# A nanobody against a Cellvibrionales heavy metal-binding domain-containing protein

Target, the heavy metal-binding domain-containing protein from Cellvibrionales: MPFITDAQFADRTILRTIGVVQGSTVRSKSLPAELSSDHVTLPGAELVTFTADLSEARSQAVDRMKIQAFIQGANAVVSTHFNTSMIDLGATEILVYGTAVIVASPTI

Starting nanobody, numbered sequentially along the chain: QVQLQESGGGLVQAGGSLRLSCVASGRTSSDMITVWFRQAPGKERKFVAAILGDYTDYAESVKGRFTISRDNAKNTVHLQMNSLKPEDTAVYYCHSLDTRTGDTYWGKGTQVTVSS

Structure prediction before any mutation:
């Protein structure tokens, strides 16, 4: 199922607008291995454990949005937006939302 | 080519239980969304339950009575239906989406009839 941030595809016509769909996940923080006393981290270096965890969280949120779209009979999602929020106790919410649509087959 | 086959339907009295199965054959991926829909005669197809990995979702009308689960070793998704009501009478379809490819697959449906 394709999803895009733009309101329309360059090569496909929206046949029907279904409605808003969303997916979210909340992840608790733990101290990543790169920040422990047993590791040397240079200033500005990538925090690889955080990158991996947030990438998984974004993928999970996207999959949950796709499930809602699929349940409603959509074949695509447009106007997709991502939001990352810190909530109480340092937990992180990843939210994704968009408009579920039915699009025609691509024109050549 | 992936094919889906539903089984476990039948006739049951109100308050009874059934267990539906959706077996995928052919090449599959662990990143499959599977959804159960149902369609009563003369009515639109309605969502029942969905699963992707450990994530599950249910229609409000079936929460607490139906449980969706997955057996990855057998490429099978189950729908355990407890406390069945006459309103649950429908043809039940499994429908899957491969989240990597966007390919979709439909089963042919299995009849569930709940008598009062």
């Amino acid at each position: 199922m394709p999803f895009i941030t733009d309101a329309q595809f360059a090569d496909r016509t929206i046949l029907r607008t279904i409605g808003v769909v969303q997916g979210s996940t909340v992840r608790s923080k733990s101290l990543p291995a790169e920040l422990s006393s047993d590791h040397v981290t240079l200033p500005g270096a990538e925090l690889v454990t955080f990158t991996a965890d947030l990438s998984e969280a974004r993928s999970q949120a996207v999959d949950r949005m796709k499930i809602q779209a699929f349940i409603q009979g959509a074949n695509a999602v447009v106007s997709t937006h991502f939001n990352t929020s810190m909530i109480d106790l340092g937990a992180t919410e990843i939210l994704v939302y968009g408009t579920a649509v039915i699009v025609a087959s691509p024109t050549i | 080519q992936v094919q889906l086959q539903e089984s476990g339907g039948g006739l049951v009295q109100a308050g009874g239980s059934l267990r539906l199965s959706c077996v995928a054959s052919g090449r599959t991926s662990s990143d499959m969304i599977t959804v159960w829909f149902r369609q009563a005669p003369g009515k639109e197809r309605k969502f029942v339950a969905a699963i992707l990995g450990d994530y599950t979702d249910y229609a409000e009308s079936v929460k607490g009575r139906f449980t969706i689960s997955r057996d990855n070793a057998k490429n099978t998704v189950h729908l355990q239906m407890n406390s069945l009501k006459p309103e649950d009478t429908a043809v039940y379809y499994c429908h899957s989406l491969d989240t990597r490819t966007g390919d979709t697959y439909w089963g042919k449906g299995t009849q569930v009839t709940v008598s009062s």

All structures and changes in binding described here were predicted by a computational model, not measured.

## CDR1, CDR2 and the target's helical face

The first mutant was Leu52Trp, in CDR2, where the leucine lay against the target's Asp63 and Ile67. It ranked lower than the starting design. The model could not place it reliably, perhaps because an indole is too bulky for that spot on the helix.

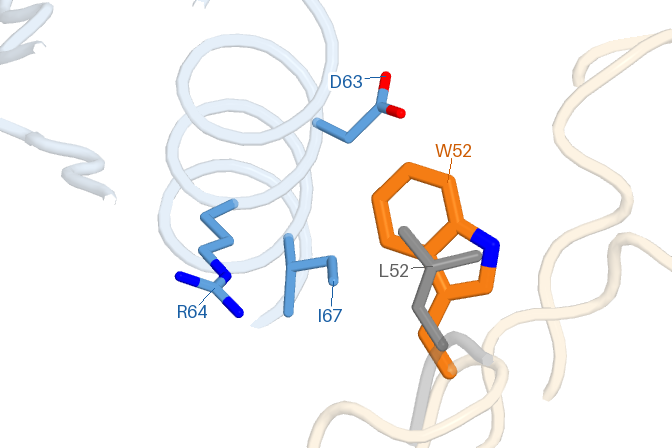
Leu52Trp near target Asp63, Arg64 and Ile67, with the old side chain gray, the new one orange and target residues blue. In every panel, a dashed line is a polar contact in that particular model; a bond that most other predictions lack is treated as absent in the text.

Val35Phe enlarged a CDR1 residue that rested on the target's Phe70 and Ile71. This mutant was predicted to bind worse. Its docking was uncertain, and the ring may have overfilled a hydrophobic contact that valine already fitted.

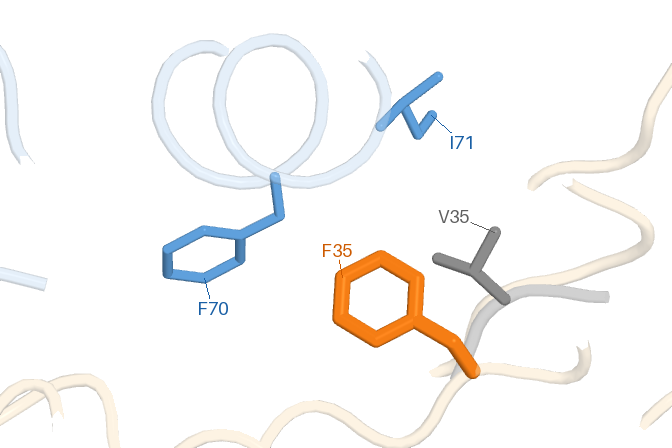
Val35Phe beside target Phe70 and Ile71.

Asp57Pro replaced a CDR2 residue with no consistent target contact. The ranking hardly moved, so the starting design remained the running best. Proline grazed the target's Ile67, while framework Phe37 lost touch with target Ile71.

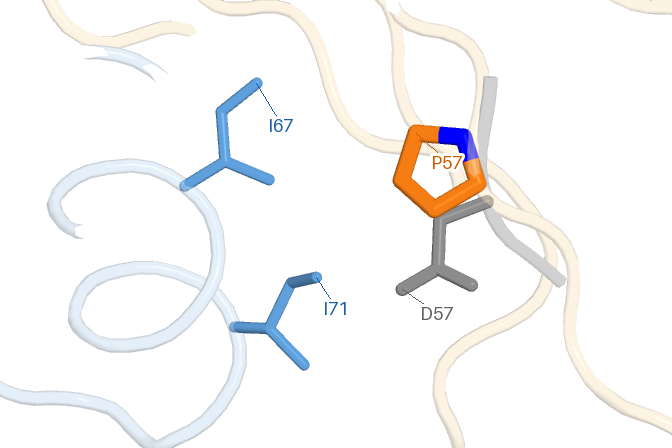
Asp57Pro with target Ile67 and Ile71.

## CDR3 and its surroundings

In CDR3, Gly102Arg put a long, charged side chain where glycine had just brushed the target's Met1. The modelled interaction got weaker. No dependable pose emerged, though crowding or repulsion from the target's nearby Arg12 could have been responsible.

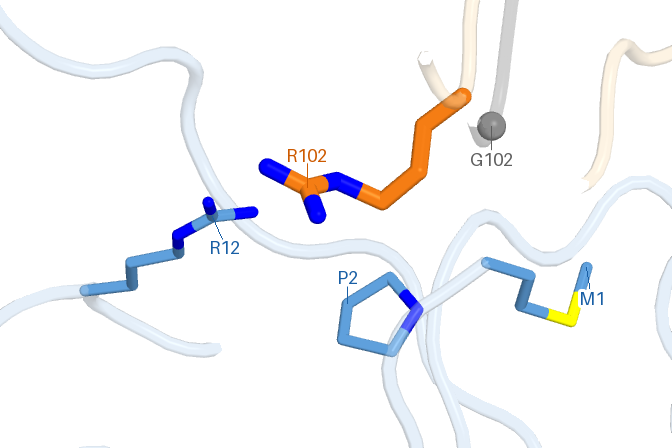
Gly102Arg near target Met1, Pro2 and Arg12.

His95Lys exchanged a CDR3 ring that leaned on the target's Phe70 for a flexible chain. Predicted binding was about the same, and histidine stayed. Lysine also lay against Phe70, presumably using its methylene groups in place of the ring.

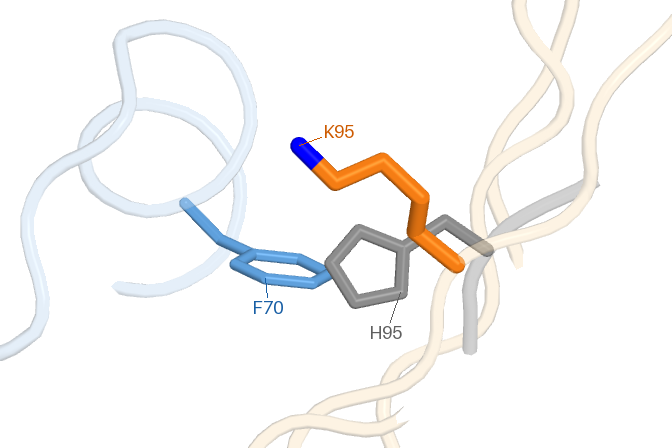
His95Lys next to target Phe70.

Thr99Asp introduced an acid where the CDR3 threonine had only skimmed the target's Lys66. The modelled interaction got much stronger, and this mutant became the running best.

Asp99 lay along Lys66 and formed a salt bridge with it. It also hydrogen-bonded to the backbone of target Met1, including through its own main chain. Elsewhere, binder Leu52 reached Lys66, Leu97 met target Asn75, and Thr101 gained a backbone hydrogen bond to target Arg12, although Phe37 left Ile71. Pairing the charges while fastening the target's N-terminus probably settled the whole loop.

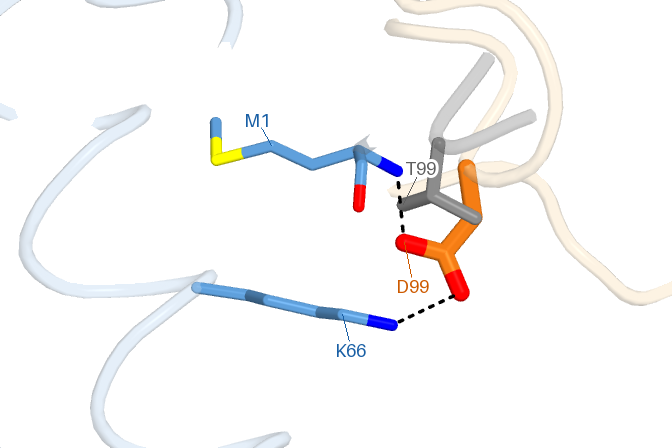
Thr99Asp with target Met1 and Lys66, the old binder laid onto the new pose.

Gly102Ala added a methyl group to a glycine that now lightly touched the target's Pro2 and Asn75. It ranked level with the running best and was not kept. Alanine sat more snugly against both, and binder Ala50 met target Ile67. There was apparently room for a small side chain, but little to gain from it.

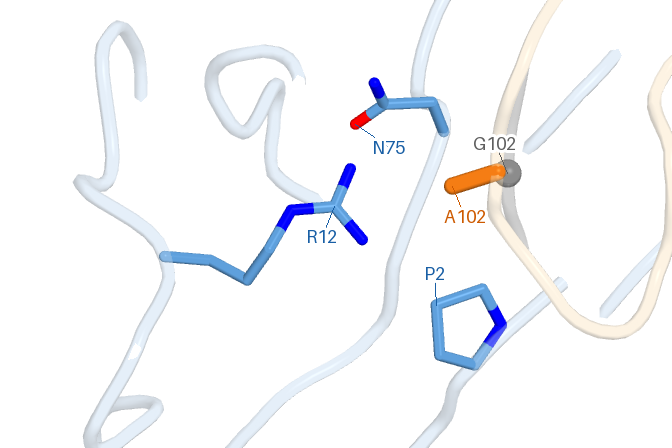
Gly102Ala among target Pro2, Arg12 and Asn75.

Asp98Leu removed a CDR3 charge that had only glancing contact with the target's Met1. Predicted binding was essentially unchanged, and aspartate was retained. Leucine's contact was just as faint, suggesting that this side chain lay largely outside the interface.

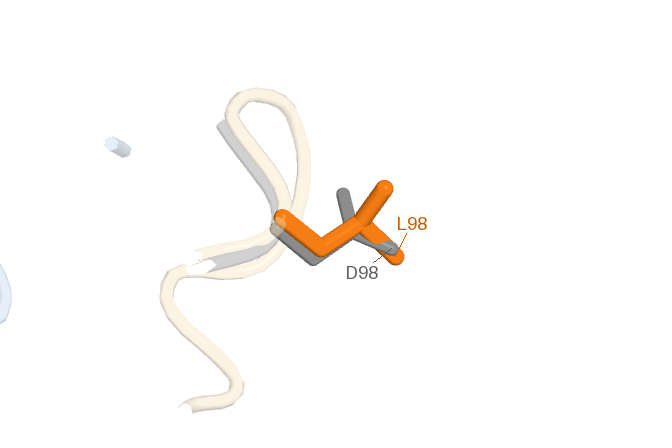
Asp98Leu, with no target residue close enough to be drawn.

## Binder positions facing Lys66

Leu52Asp put an acid in place of the leucine that by now spanned the target's Asp63, Lys66 and Ile67. The mutant ranked far lower. Aspartate still touched Asp63 and Ile67, and binder Ala50 reached Ile67, but the new carboxylate sat close to that of Asp63. Repulsion and the loss of hydrophobic surface probably both counted. Together with the tryptophan result, this pointed to a need for a medium-sized nonpolar residue.

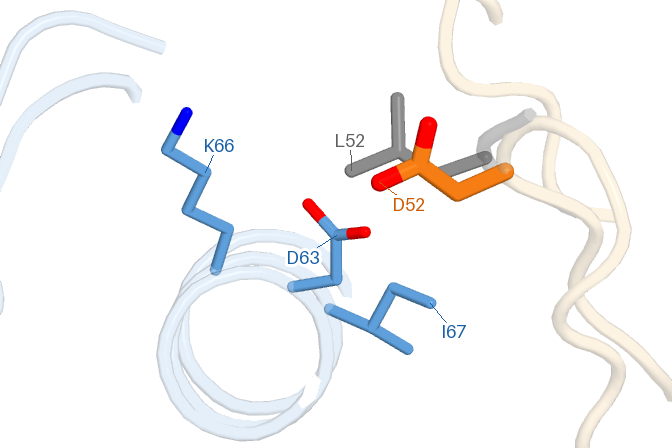
Leu52Asp against target Asp63, Lys66 and Ile67.

Asp99Tyr swapped in an aromatic ring for the binder residue that held the target's Lys66 and Met1. It was predicted to bind far worse. The model found no convincing arrangement for the complex, plausibly because tyrosine cannot supply the salt bridge.

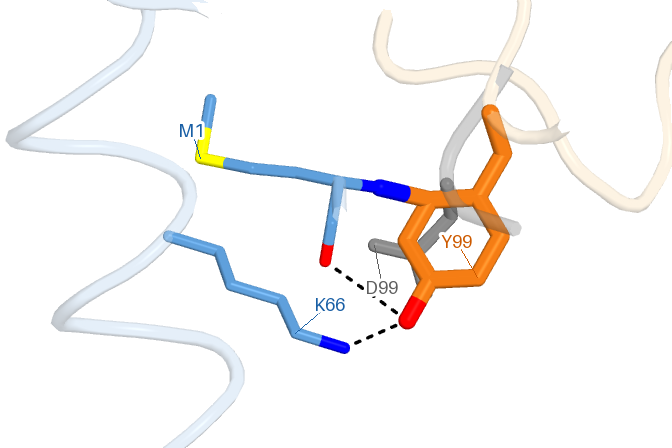
Asp99Tyr near target Met1 and Lys66.

## CDR2 along the helix

Tyr55Arg changed a CDR2 tyrosine that rested on the target's Ile67. The mutant ranked higher and took over as the running best. Arginine gave up Ile67, stretched along target Gln60 and Asp63, and formed salt bridges with Glu56 and Asp63. A long cation seemed to suit this acidic part of the helix better than the ring had.

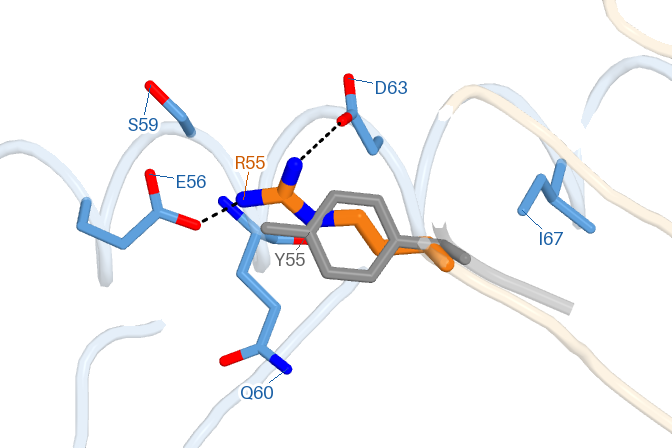
Tyr55Arg with target Glu56, Ser59, Gln60, Asp63 and Ile67.

Gly53Arg added a side chain at a CDR2 position that had made no lasting contact with the target. The modelled interaction got stronger, and the substitution was carried forward alongside Asp99 and Arg55. Arg53 formed its own salt bridge with target Asp63. That evidently outweighed the like charges now in proximity: Arg53 near target Lys66, and binder Asp54 near target Glu56.

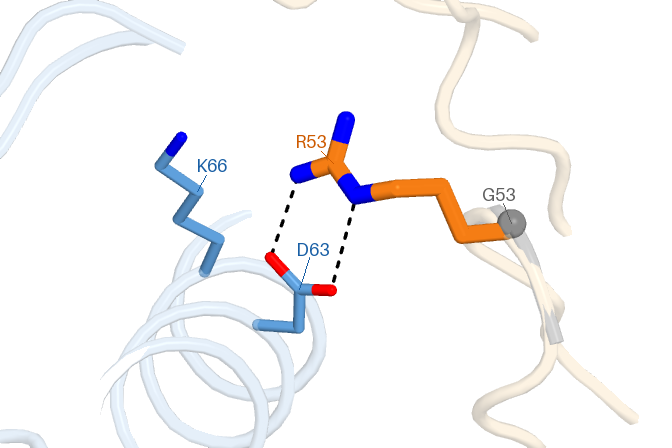
Gly53Arg beside target Asp63 and Lys66.

## CDR3 around Met1

Leu97Phe enlarged the CDR3 residue nestled among the target's Met1, Phe70 and Asn75. Predicted binding became much worse. Phenylalanine kept the same partners, but binder Ile33 lost Met1, Ala50 lost target Ile71, and Thr101 lost its hydrogen bond to target Arg12. The larger, stiffer ring may have wedged the surfaces apart.

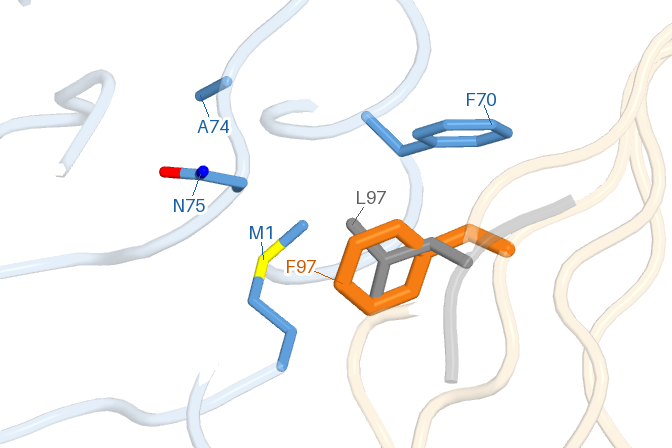
Leu97Phe among target Met1, Phe70, Ala74 and Asn75.

Asp99Tyr was tried again, now with both CDR2 arginines present and the aspartate still tied to target Met1 and Lys66. It ranked far below the running best. This time the pose could be read: tyrosine leaned on Met1, but the hydrogen bonds and salt bridge were gone, as was binder Ala50's contact with target Ile71. Nonpolar contact seemed a poor replacement for those polar links.

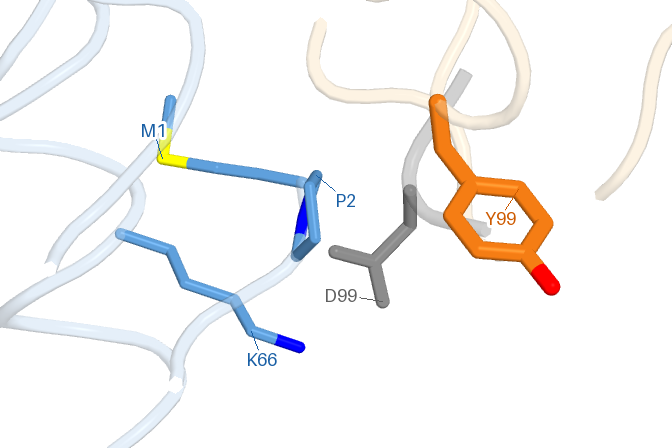
Asp99Tyr with target Met1, Pro2 and Lys66.

## Around Glu56, Arg12 and Phe70

Arg55Lys kept the positive charge of the binder residue that bridged target Glu56 and Asp63 and lay along Gln60. The two versions ranked about equally, and arginine stayed. Lysine retained Gln60 and the Asp63 salt bridge but missed Glu56, while binder Asp54 now sat near Asp63 instead of Glu56. The pairing with Asp63 was therefore probably the more important one.

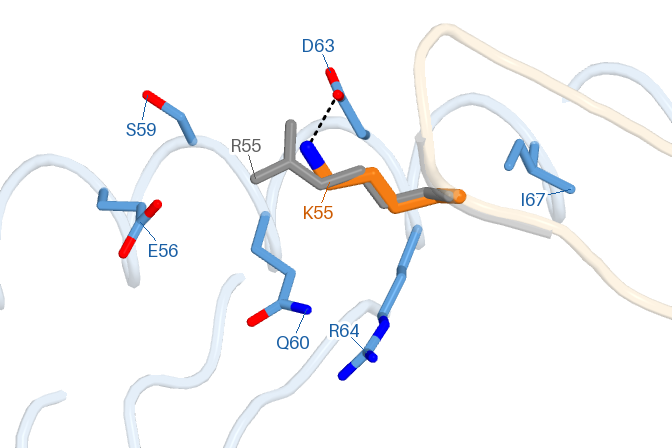
Arg55Lys with target Glu56, Ser59, Gln60, Asp63, Arg64 and Ile67.

Thr101Val removed the hydroxyl from the CDR3 residue that made a backbone hydrogen bond to the target's Arg12. The modelled interaction held steady, and the running best stood. Valine preserved the bond, suggesting that the hydroxyl was dispensable. Binder Asp99 came near the like-charged target Asp63, at no evident net cost.

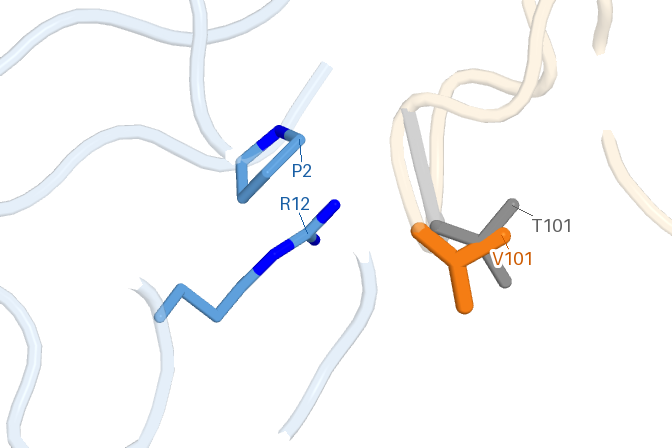
Thr101Val near target Pro2 and Arg12.

His95Glu placed an acid where the binder's histidine met target Phe70. The mutant was predicted to bind about as well and was not adopted. Glutamate only brushed Phe70, binder Asp98 gained a main-chain hydrogen bond with target Met1, and Ala50 lost target Ile71. Since lysine had also been tolerated, position 95 appeared to contribute little.

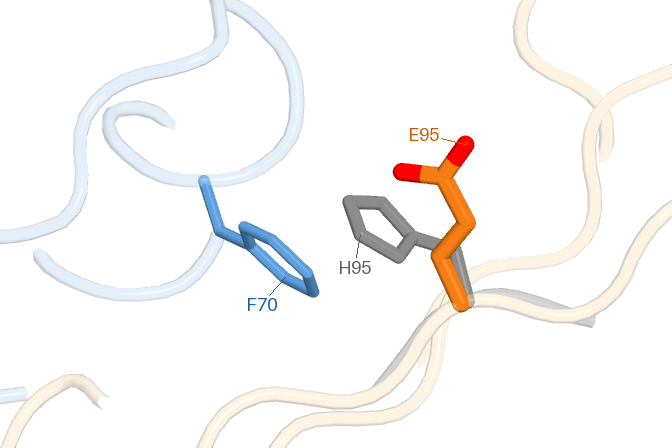
His95Glu next to target Phe70.

## The whole interface

The best design overall carried Gly53Arg, Tyr55Arg and Thr99Asp. It ranked far higher than the starting nanobody, and its interface was predicted with confidence.

Final sequence: QVQLQESGGGLVQAGGSLRLSCVASGRTSSDMITVWFRQAPGKERKFVAAILRDRTDYAESVKGRFTISRDNAKNTVHLQMNSLKPEDTAVYYCHSLDDRTGDTYWGKGTQVTVSS

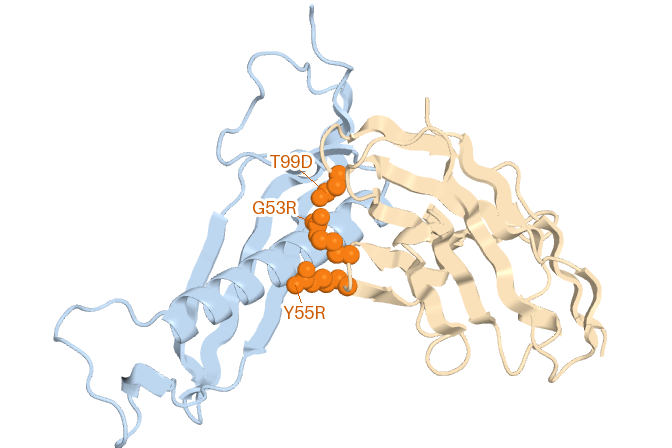
The final complex, with the target pale blue, the binder pale orange and the side chains that differ from the start as orange spheres.

Against this target, the predictions favor a close-fitting hydrophobic center with matched charges around it. The binder's Ile33, Val35, Phe47, Ala50, Leu52 and Leu97 covered the patch formed by target Met1, Ile67, Phe70 and Ile71. Positions 35, 52 and 97 did best with their original aliphatic side chains, and an aromatic ring at any of them ranked lower.

Among the charges, the predictions most favor aspartate at binder position 99, where it held both the target's Lys66 and its N-terminal backbone. They also favor cations facing target Asp63: arginine at 53, and arginine or lysine at 55. Binder positions 57, 95, 98 and 101 tolerated the substitutions tried, and 102 accepted alanine. Besides extra bulk in the center, the changes to avoid are an acid at 52 beside Asp63, arginine at 102, and trading the carboxylate at 99 for a ring.